# Reading changes in a minibinder against a SiaC family protein

The target is a SiaC family regulatory phosphoprotein domain-containing protein from Bacteroidota.

Target sequence: MEDLYIEPTEISPKVKFDIKSKRFELSGISRPEDVVAFYDSVIFKIDSYINQVLKNESTIKNLSFDLVFDLNYINSASSKYILQILDLFKKILLKGAKVKCTWYYEDIDDQIFEDGEDLSDVIKMEFDFVERK

Starting binder sequence: MSREEEREERRIELLAVLFMLRVKEFIAENRGGNPNNDETIDRYMRHFLNNFSEREQKIFMEFLEMLQ

The two are predicted to dock like this:
């Protein structure tokens, strides 16, 4: 399975899904003009990977995967797709994989911190909240 | 609407999306006419609603209608 990389724009985030290093990164600004078109390709790729991992039950418990959310702005539609991304990775977490989710925020940006808190609570996954200096 | 009410409404919308994801997964796993499908969907609905106030239930139900 090949990696996924999407270049950031002023209104859409960078996506870096690195299969070998087991890292998914979403960073920048998320208010794409066509949020469905942007996130459907990302969701499809993650779903394909997660289903492939789930077929190899003997190796799931030794799997470690890092999720990194380094966002400066998230609109409401984007947050719902971020929830779907988290839910996909939660499937391997529930099967015994280690899934570490790092959520970056700035001290002056209450909204990004609150978005992370709300997503963490709704999906029932612990996030590592890291302040950007 | 206050900032806290807006945050609460966004949280309820996230819960509605999660509910719909669980329903879609359940239907996909039970294609072929499991006679208990409606009862299981009702159980999931009751699970999400048990922790909601009347206001939260209204927001949840209105948002679910928009998703259909």
């Amino acid at each position: 399975m090949e990696d996924l990389y999407i270049e950031p724009t002023e209104i859409s985030p960078k996506v870096k899904f690195d299969i070998k290093s087991k890292r998914f990164e979403l960073s920048g600004i998320s208010r794409p003009e066509d949020v469905v078109a942007f996130y459907d390709s990302v969701i499809f790729k993650i779903d394909s990977y997660i289903n492939q991992v789930l077929k190899n039950e003997s190796t799931i418990k030794n799997l470690s995967f890092d999720l990194v959310f380094d966002l400066n702005y998230i609109n409401s539609a984007s947050s719902k797709y971020i929830l779907q991304i988290l839910d996909l990775f939660k499937k391997i977490l529930l099967k015994g994989a280690k899934v570490k989710c790092t959520w970056y925020y700035e001290d002056i940006d209450d909204q990004i911190f609150e978005d992370g808190e709300d997503l963490s609570d709704v999906i029932k996954m612990e996030f590592d909240f890291v302040e950007r200096k | 609407m206050s900032r806290e009410e807006e945050r609460e409404e966004r949280r309820i919308e996230l819960l509605a999306v999660l509910f719909m994801l669980r329903v879609k997964e359940f239907i996909a796993e039970n294609r072929g006419g499991n006679p208990n499908n409606d009862e299981t969907i009702d159980r999931y609905m009751r699970h999400f609603l048990n922790n909601f106030s009347e206001r939260e239930q209204k927001i949840f139900m209105e948002f679910l209608e928009m998703l259909q």

All structures and shifts in binding described here are computed, and none has been checked by experiment.

## 1. Arg7Asn and Val17Asp

What happens when the binder's first helix takes both Arg7Asn and Val17Asp? Predicted affinity decreases sharply, so the starting binder remains the parent sequence, the best design so far. Arg7 forms salt bridges with the target's Glu114, Glu117 and Asp118, while Asn7 only grazes that patch. Val17 rests against the target's Lys80 and Leu83, but Asp17 keeps only Lys80, and binder Leu14 loses both. A charge beside this nonpolar contact may be costly, though the two changes are not separated.

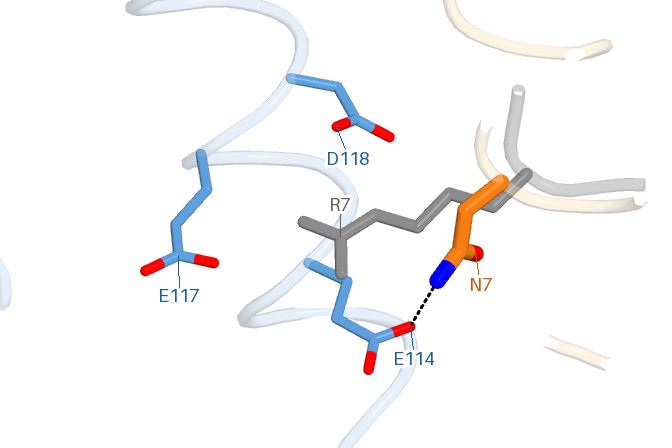
Arg7Asn near the target's Glu114, Glu117 and Asp118, with the old side chain gray, the new one orange and target residues blue. Only one of the repeated predictions is pictured each time, with dashes for its possible hydrogen bonds; some don't hold up in repeat predictions, and the text doesn't count them.

## 2. Arg3Ser

Does Arg3Ser, near the start of the same helix, make a difference? Predicted affinity holds steady, and the change is not kept. Arg3 pairs with the target's Glu114, whereas Ser3 makes no lasting contact. This salt bridge seems dispensable, perhaps because Arg7 also engages Glu114.

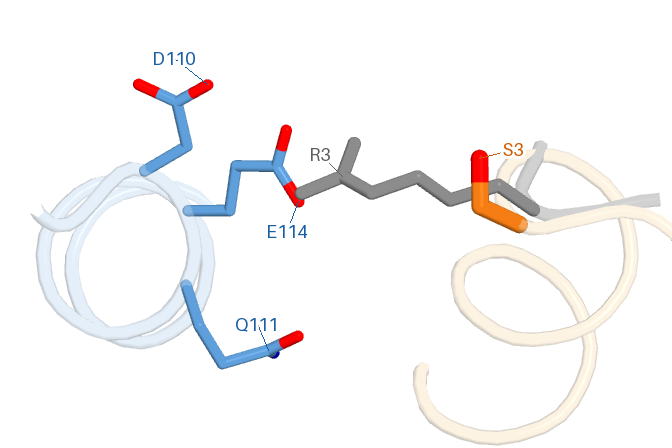
Arg3Ser with the target's Asp110, Gln111 and Glu114.

## 3. Leu18Met

How does a candidate with Leu18Met, midway along the first helix, compare? Its predicted affinity is about the same, so Leu18 stays. Leucine lies against the target's Val122, and the more flexible methionine meets Leu83 and Ile123 instead. One hydrophobic contact apparently substitutes for another.

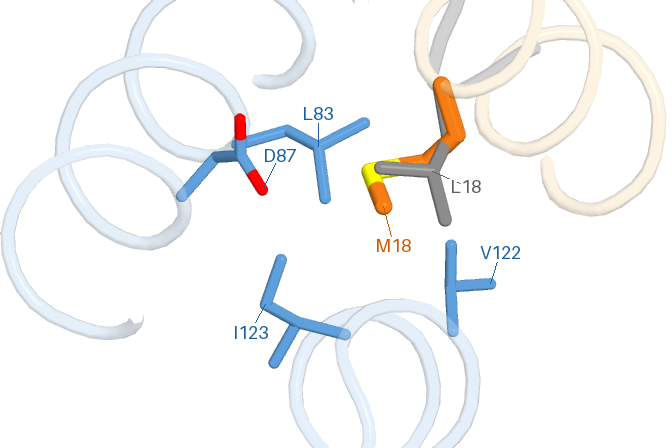
Leu18Met with the target's Leu83, Asp87, Val122 and Ile123.

## 4. Arg11Lys and Met45Leu

What follows from Arg11Lys in the first helix and Met45Leu in the second? Predicted affinity increases, and this candidate becomes the parent sequence. Arg11 makes salt bridges with the target's Asp118 and Asp121. Lys11 keeps only the Asp121 bridge but lies against both aspartates and Val122, while binder Leu14 adds the target's Ser79. Lysine may suit this border between acidic and nonpolar surfaces. Neither residue at position 45 holds a target contact, but an effect through the fold is possible, so the credit stays shared.

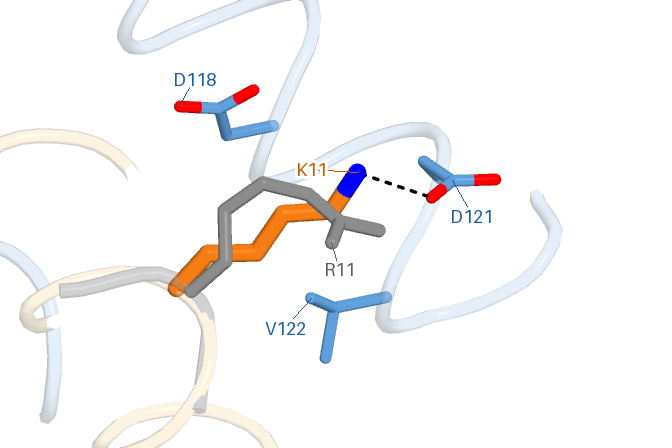
Arg11Lys with the target's Asp118, Asp121 and Val122.

## 5. Arg7Asn and Phe63Tyr

And if Arg7Asn comes with Phe63Tyr, in the third helix? Predicted affinity is essentially unchanged, and neither change is carried forward. Asn7 trades arginine's salt bridges for hydrogen bonds to the target's Gln111 and Glu114, while binder Lys11 picks up a bridge to Asp118. Tyr63 sits against the target's Lys80, as phenylalanine does. Arg7 can therefore be replaced in this setting, which casts suspicion on Val17Asp in the first candidate, although the parent sequences differ.

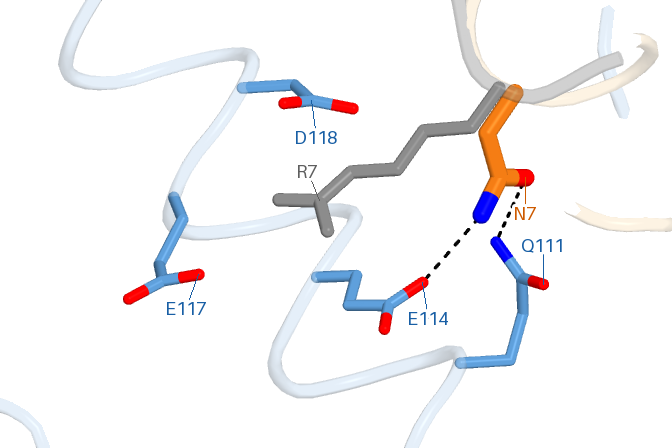
Arg7Asn with the target's Gln111, Glu114, Glu117 and Asp118.

## 6. Glu25Gly

What does Glu25Gly do, late in the first helix? It decreases predicted affinity and is dropped. Glu25 has mixed surroundings: it forms a salt bridge with the target's Lys91 but sits near the like-charged Asp87. Glycine gives up both interactions. It also tends to loosen helices, which may outweigh any relief from repulsion.

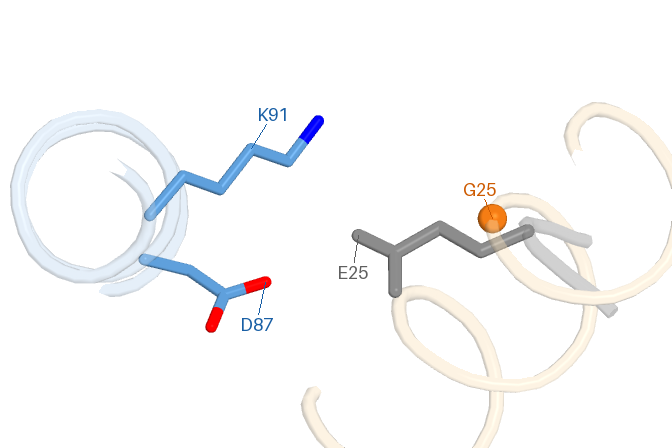
Glu25Gly with the target's Asp87 and Lys91.

## 7. Leu14Gln and Leu18Arg

Where do Leu14Gln and Leu18Arg, one helical turn apart, leave the binder? They bring a steep decrease in predicted affinity, and the parent sequence stands. Leu14 nestles among the target's Ser79, Lys80, Leu83, Leu119 and Val122, with Leu18 also on Val122. The candidate cannot be placed reliably on the target, so its contacts are unknown. Polar and charged groups probably fit poorly on this hydrophobic patch, though neither change is tested alone.

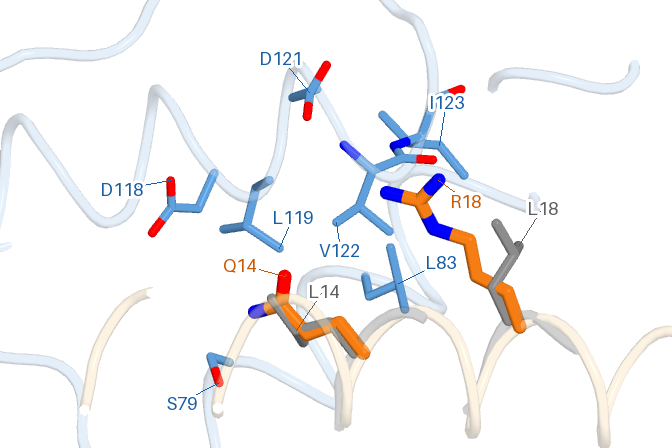
Leu14Gln and Leu18Arg, overlaid on the parent sequence's pose, with target residues including Leu83, Leu119, Val122 and Ile123.

## 8. Arg10Gly and Leu15Met

Do Arg10Gly and Leu15Met, both in the first helix, shift the balance? Predicted affinity stays level, and the pair is set aside. Arg10 only brushes the target's Gln111, so glycine forfeits little contact. Met15 covers the target's Val122 just as leucine does, suggesting that either nonpolar side chain can serve.

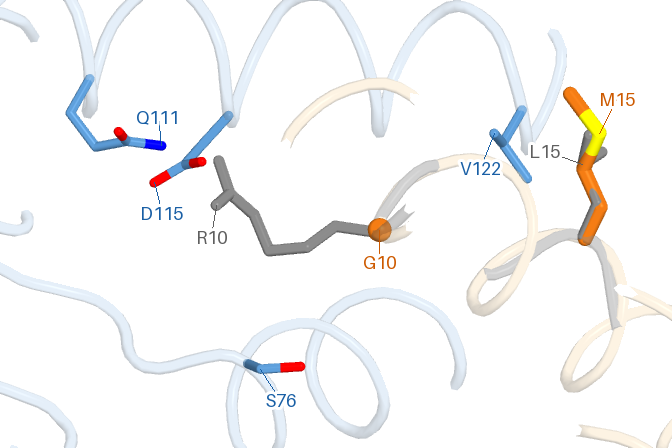
Arg10Gly and Leu15Met with the target's Ser76, Gln111, Asp115 and Val122.

## 9. Glu13Asn and Leu14Ala

What about the neighboring changes Glu13Asn and Leu14Ala? Predicted affinity decreases, leaving the parent sequence in place. Asn13 loses glutamate's salt bridge to the target's Lys80. Ala14 reaches only Val122 of the leucine's former partners, and binder Lys11 and Leu18 both slip off that valine. Alanine is probably too small for the patch, but the missing charge pair could also contribute.

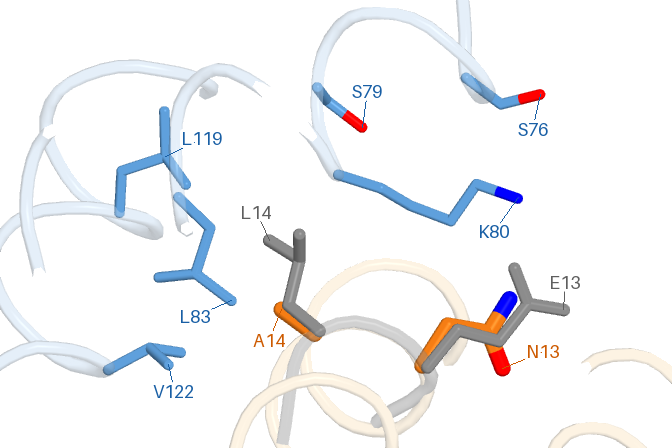
Glu13Asn and Leu14Ala with the target's Ser76, Ser79, Lys80, Leu83, Leu119 and Val122.

## 10. Arg3Tyr

How does the binder respond to an aromatic ring, with Arg3Tyr? No appreciable shift appears in predicted affinity, so Arg3 remains. Tyrosine replaces the salt bridge to the target's Glu114 with a hydrogen bond and rests against that residue. Since serine fares similarly without any lasting contact, this position seems to contribute little.

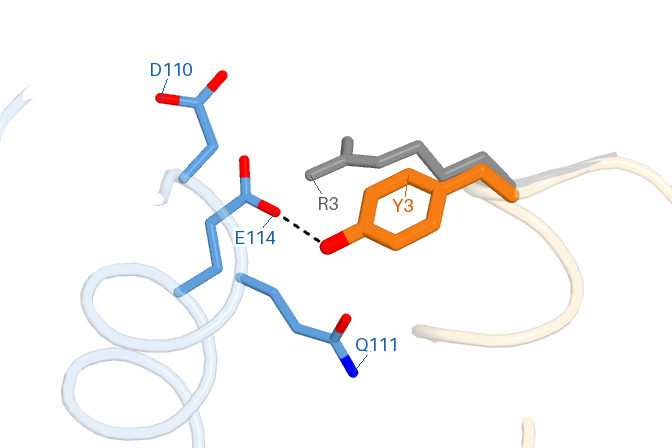
Arg3Tyr with the target's Asp110, Gln111 and Glu114.

## 11. Arg7Lys and Glu25Trp

What comes of Arg7Lys and Glu25Trp, toward opposite ends of the first helix? The decrease in predicted affinity is large, and both are discarded. Lys7 keeps the positive charge but scarcely reaches the target's Glu114, Glu117 and Asp118. Trp25 leans on the target's Lys91 in place of a salt bridge, and binder Leu18 gains Asp87 and Ile123. Lysine may fail to replace arginine's bridges or asparagine's hydrogen bonds, or tryptophan may be too bulky; this pair cannot tell us which.

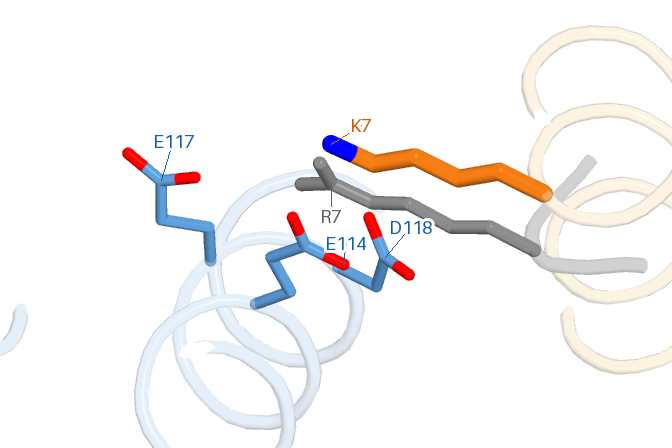
Arg7Lys with the target's Glu114, Glu117 and Asp118.

## 12. Arg3Ile and Lys11Glu

How do Arg3Ile and Lys11Glu play out together? This candidate's predicted affinity decreases, and it goes no further. Ile3 lets go of the target's Glu114. Glu11 still touches the target's Val122 but puts a negative charge beside Asp118 and Asp121, where lysine supplies a salt bridge. Given the tolerance seen at position 3, repulsion at position 11 is the likelier cause.

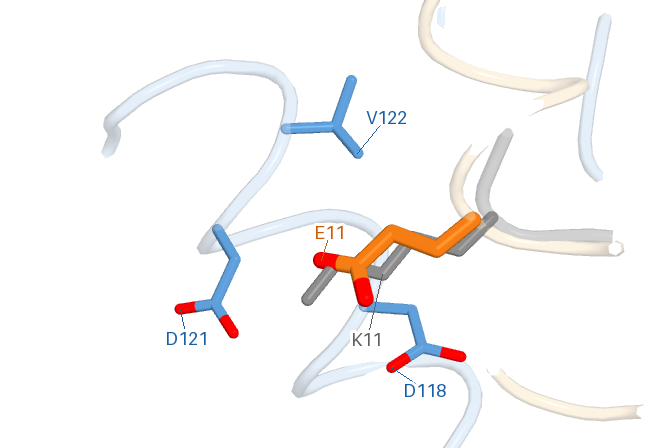
Lys11Glu with the target's Asp118, Asp121 and Val122.

## 13. Glu25Ile

What does the branched side chain of Glu25Ile bring? Predicted affinity increases, making this candidate the parent sequence. Ile25 only skims the target's Lys91, giving up the salt bridge but also the repulsion with Asp87. Binder Leu18 gains the target's Asp87 and Ile123, and Glu13 settles against Lys80, while Lys11 leaves Val122 and Phe63 leaves Lys80.

Isoleucine plausibly removes an awkward charge without glycine's flexibility or tryptophan's bulk. The new Leu18 contacts are not a full explanation, since they also appear in the tryptophan candidate.

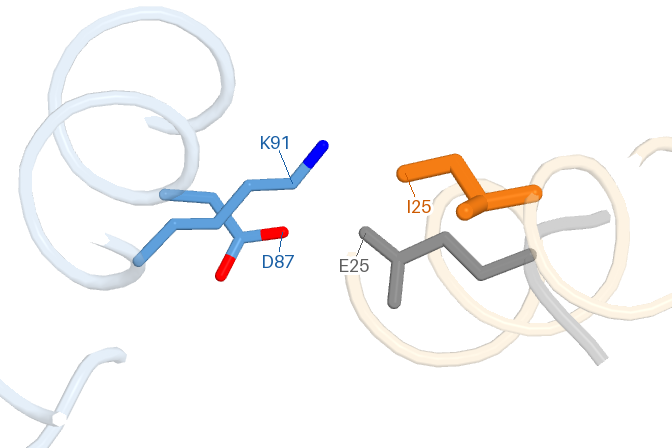
Glu25Ile with the target's Asp87 and Lys91.

## 14. Arg22Gln

One turn back along the helix, what is the effect of Arg22Gln? Predicted affinity decreases greatly, so Arg22 is retained. Arginine forms a salt bridge with the target's Asp87 despite the nearby positive Lys90. Glutamine offers Asp87 only a hydrogen bond, and binder Leu18 loses Asp87 and Ile123. This single change suggests that the charge pair anchors this end of the helix and supports the packing beside it.

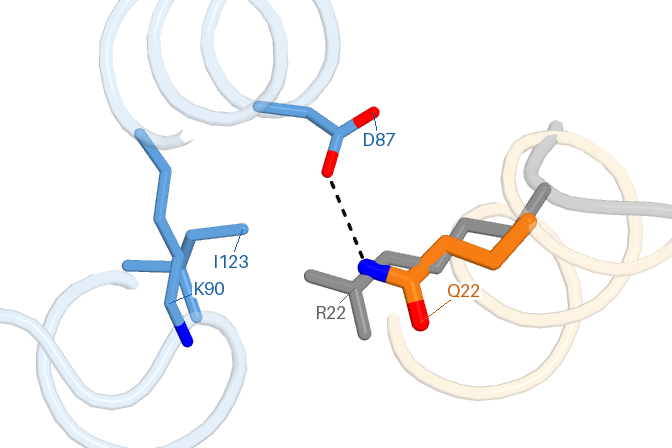
Arg22Gln with the target's Asp87, Lys90 and Ile123.

## 15. Asn34Asp

Does Asn34Asp, in a binder loop, register at all? It decreases predicted affinity, and the parent sequence keeps Asn34. Neither side chain has a lasting contact with the target, so the contacts offer no explanation. The added charge might alter the loop's shape or the binder's overall electrostatics.

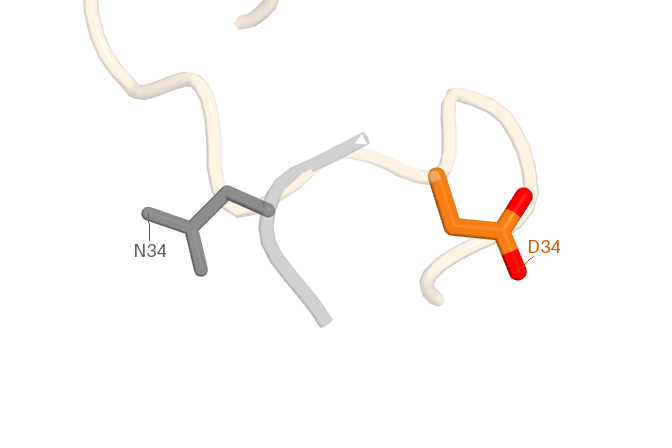
Asn34Asp, with the old binder overlaid on the new pose and no target residue near enough to draw.

## 16. Met61Leu and Glu62Ala

What do Met61Leu and Glu62Ala do in the third helix? A large decrease in predicted affinity follows, and neither is adopted. Neither position engages the target before or after. Binder Glu13 stops resting against the target's Lys80, which hardly accounts for so much. The changes may disturb how the helices support one another, but that is conjecture.

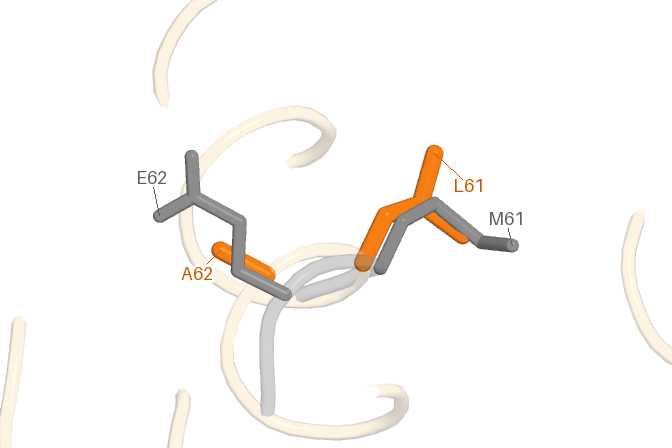
Met61Leu and Glu62Ala, with no target residue near enough to draw.

## What this target wants from a binder

The best design is candidate 13, carrying Arg11Lys, Glu25Ile and Met45Leu. Its predicted affinity is far above that of the starting binder, and its interface is modelled with confidence.

Final sequence: MSREEEREERKIELLAVLFMLRVKIFIAENRGGNPNNDETIDRYLRHFLNNFSEREQKIFMEFLEMLQ

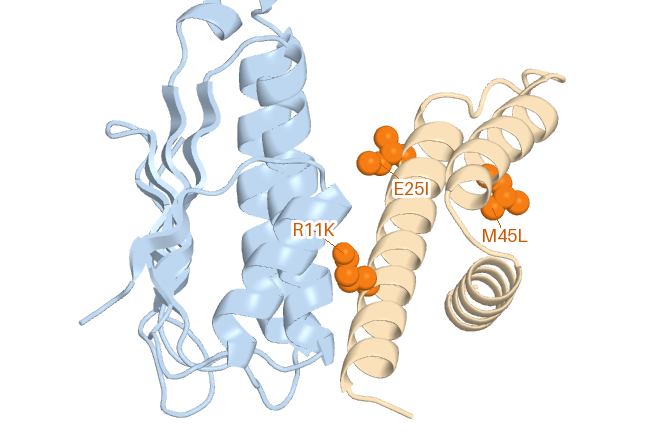
The final complex, with the target pale blue, the binder pale orange and side chains that differ from the start as orange spheres.

The predictions favor one helix with a hydrophobic center. Binder Leu14, Leu15, Val17 and Leu18 together cover the target's Lys80, Leu83, Val122 and Ile123, with Leu21 on Gln84. Methionine is tolerated at 15 and 18. Candidates that shrink Leu14 or put polar or charged groups at 14, 17 or 18 fare worse, though always with two changes at once.

Around that center, the predictions favor complementary charges: binder Arg22 for the target's Asp87, Lys11 for Asp121, Glu13 for Lys80, and Arg7 for Glu114, Glu117 and Asp118. The evidence is clearest for Arg22, while position 7 can accept asparagine in one setting. Position 25 does best with a medium-sized, uncharged isoleucine, and positions 3 and 10 appear permissive.

They argue against neutralizing Arg22, an acid at 11, glycine at 25, and assuming that residues away from the target, such as Asn34 or the Met61 and Glu62 pair, are free to change.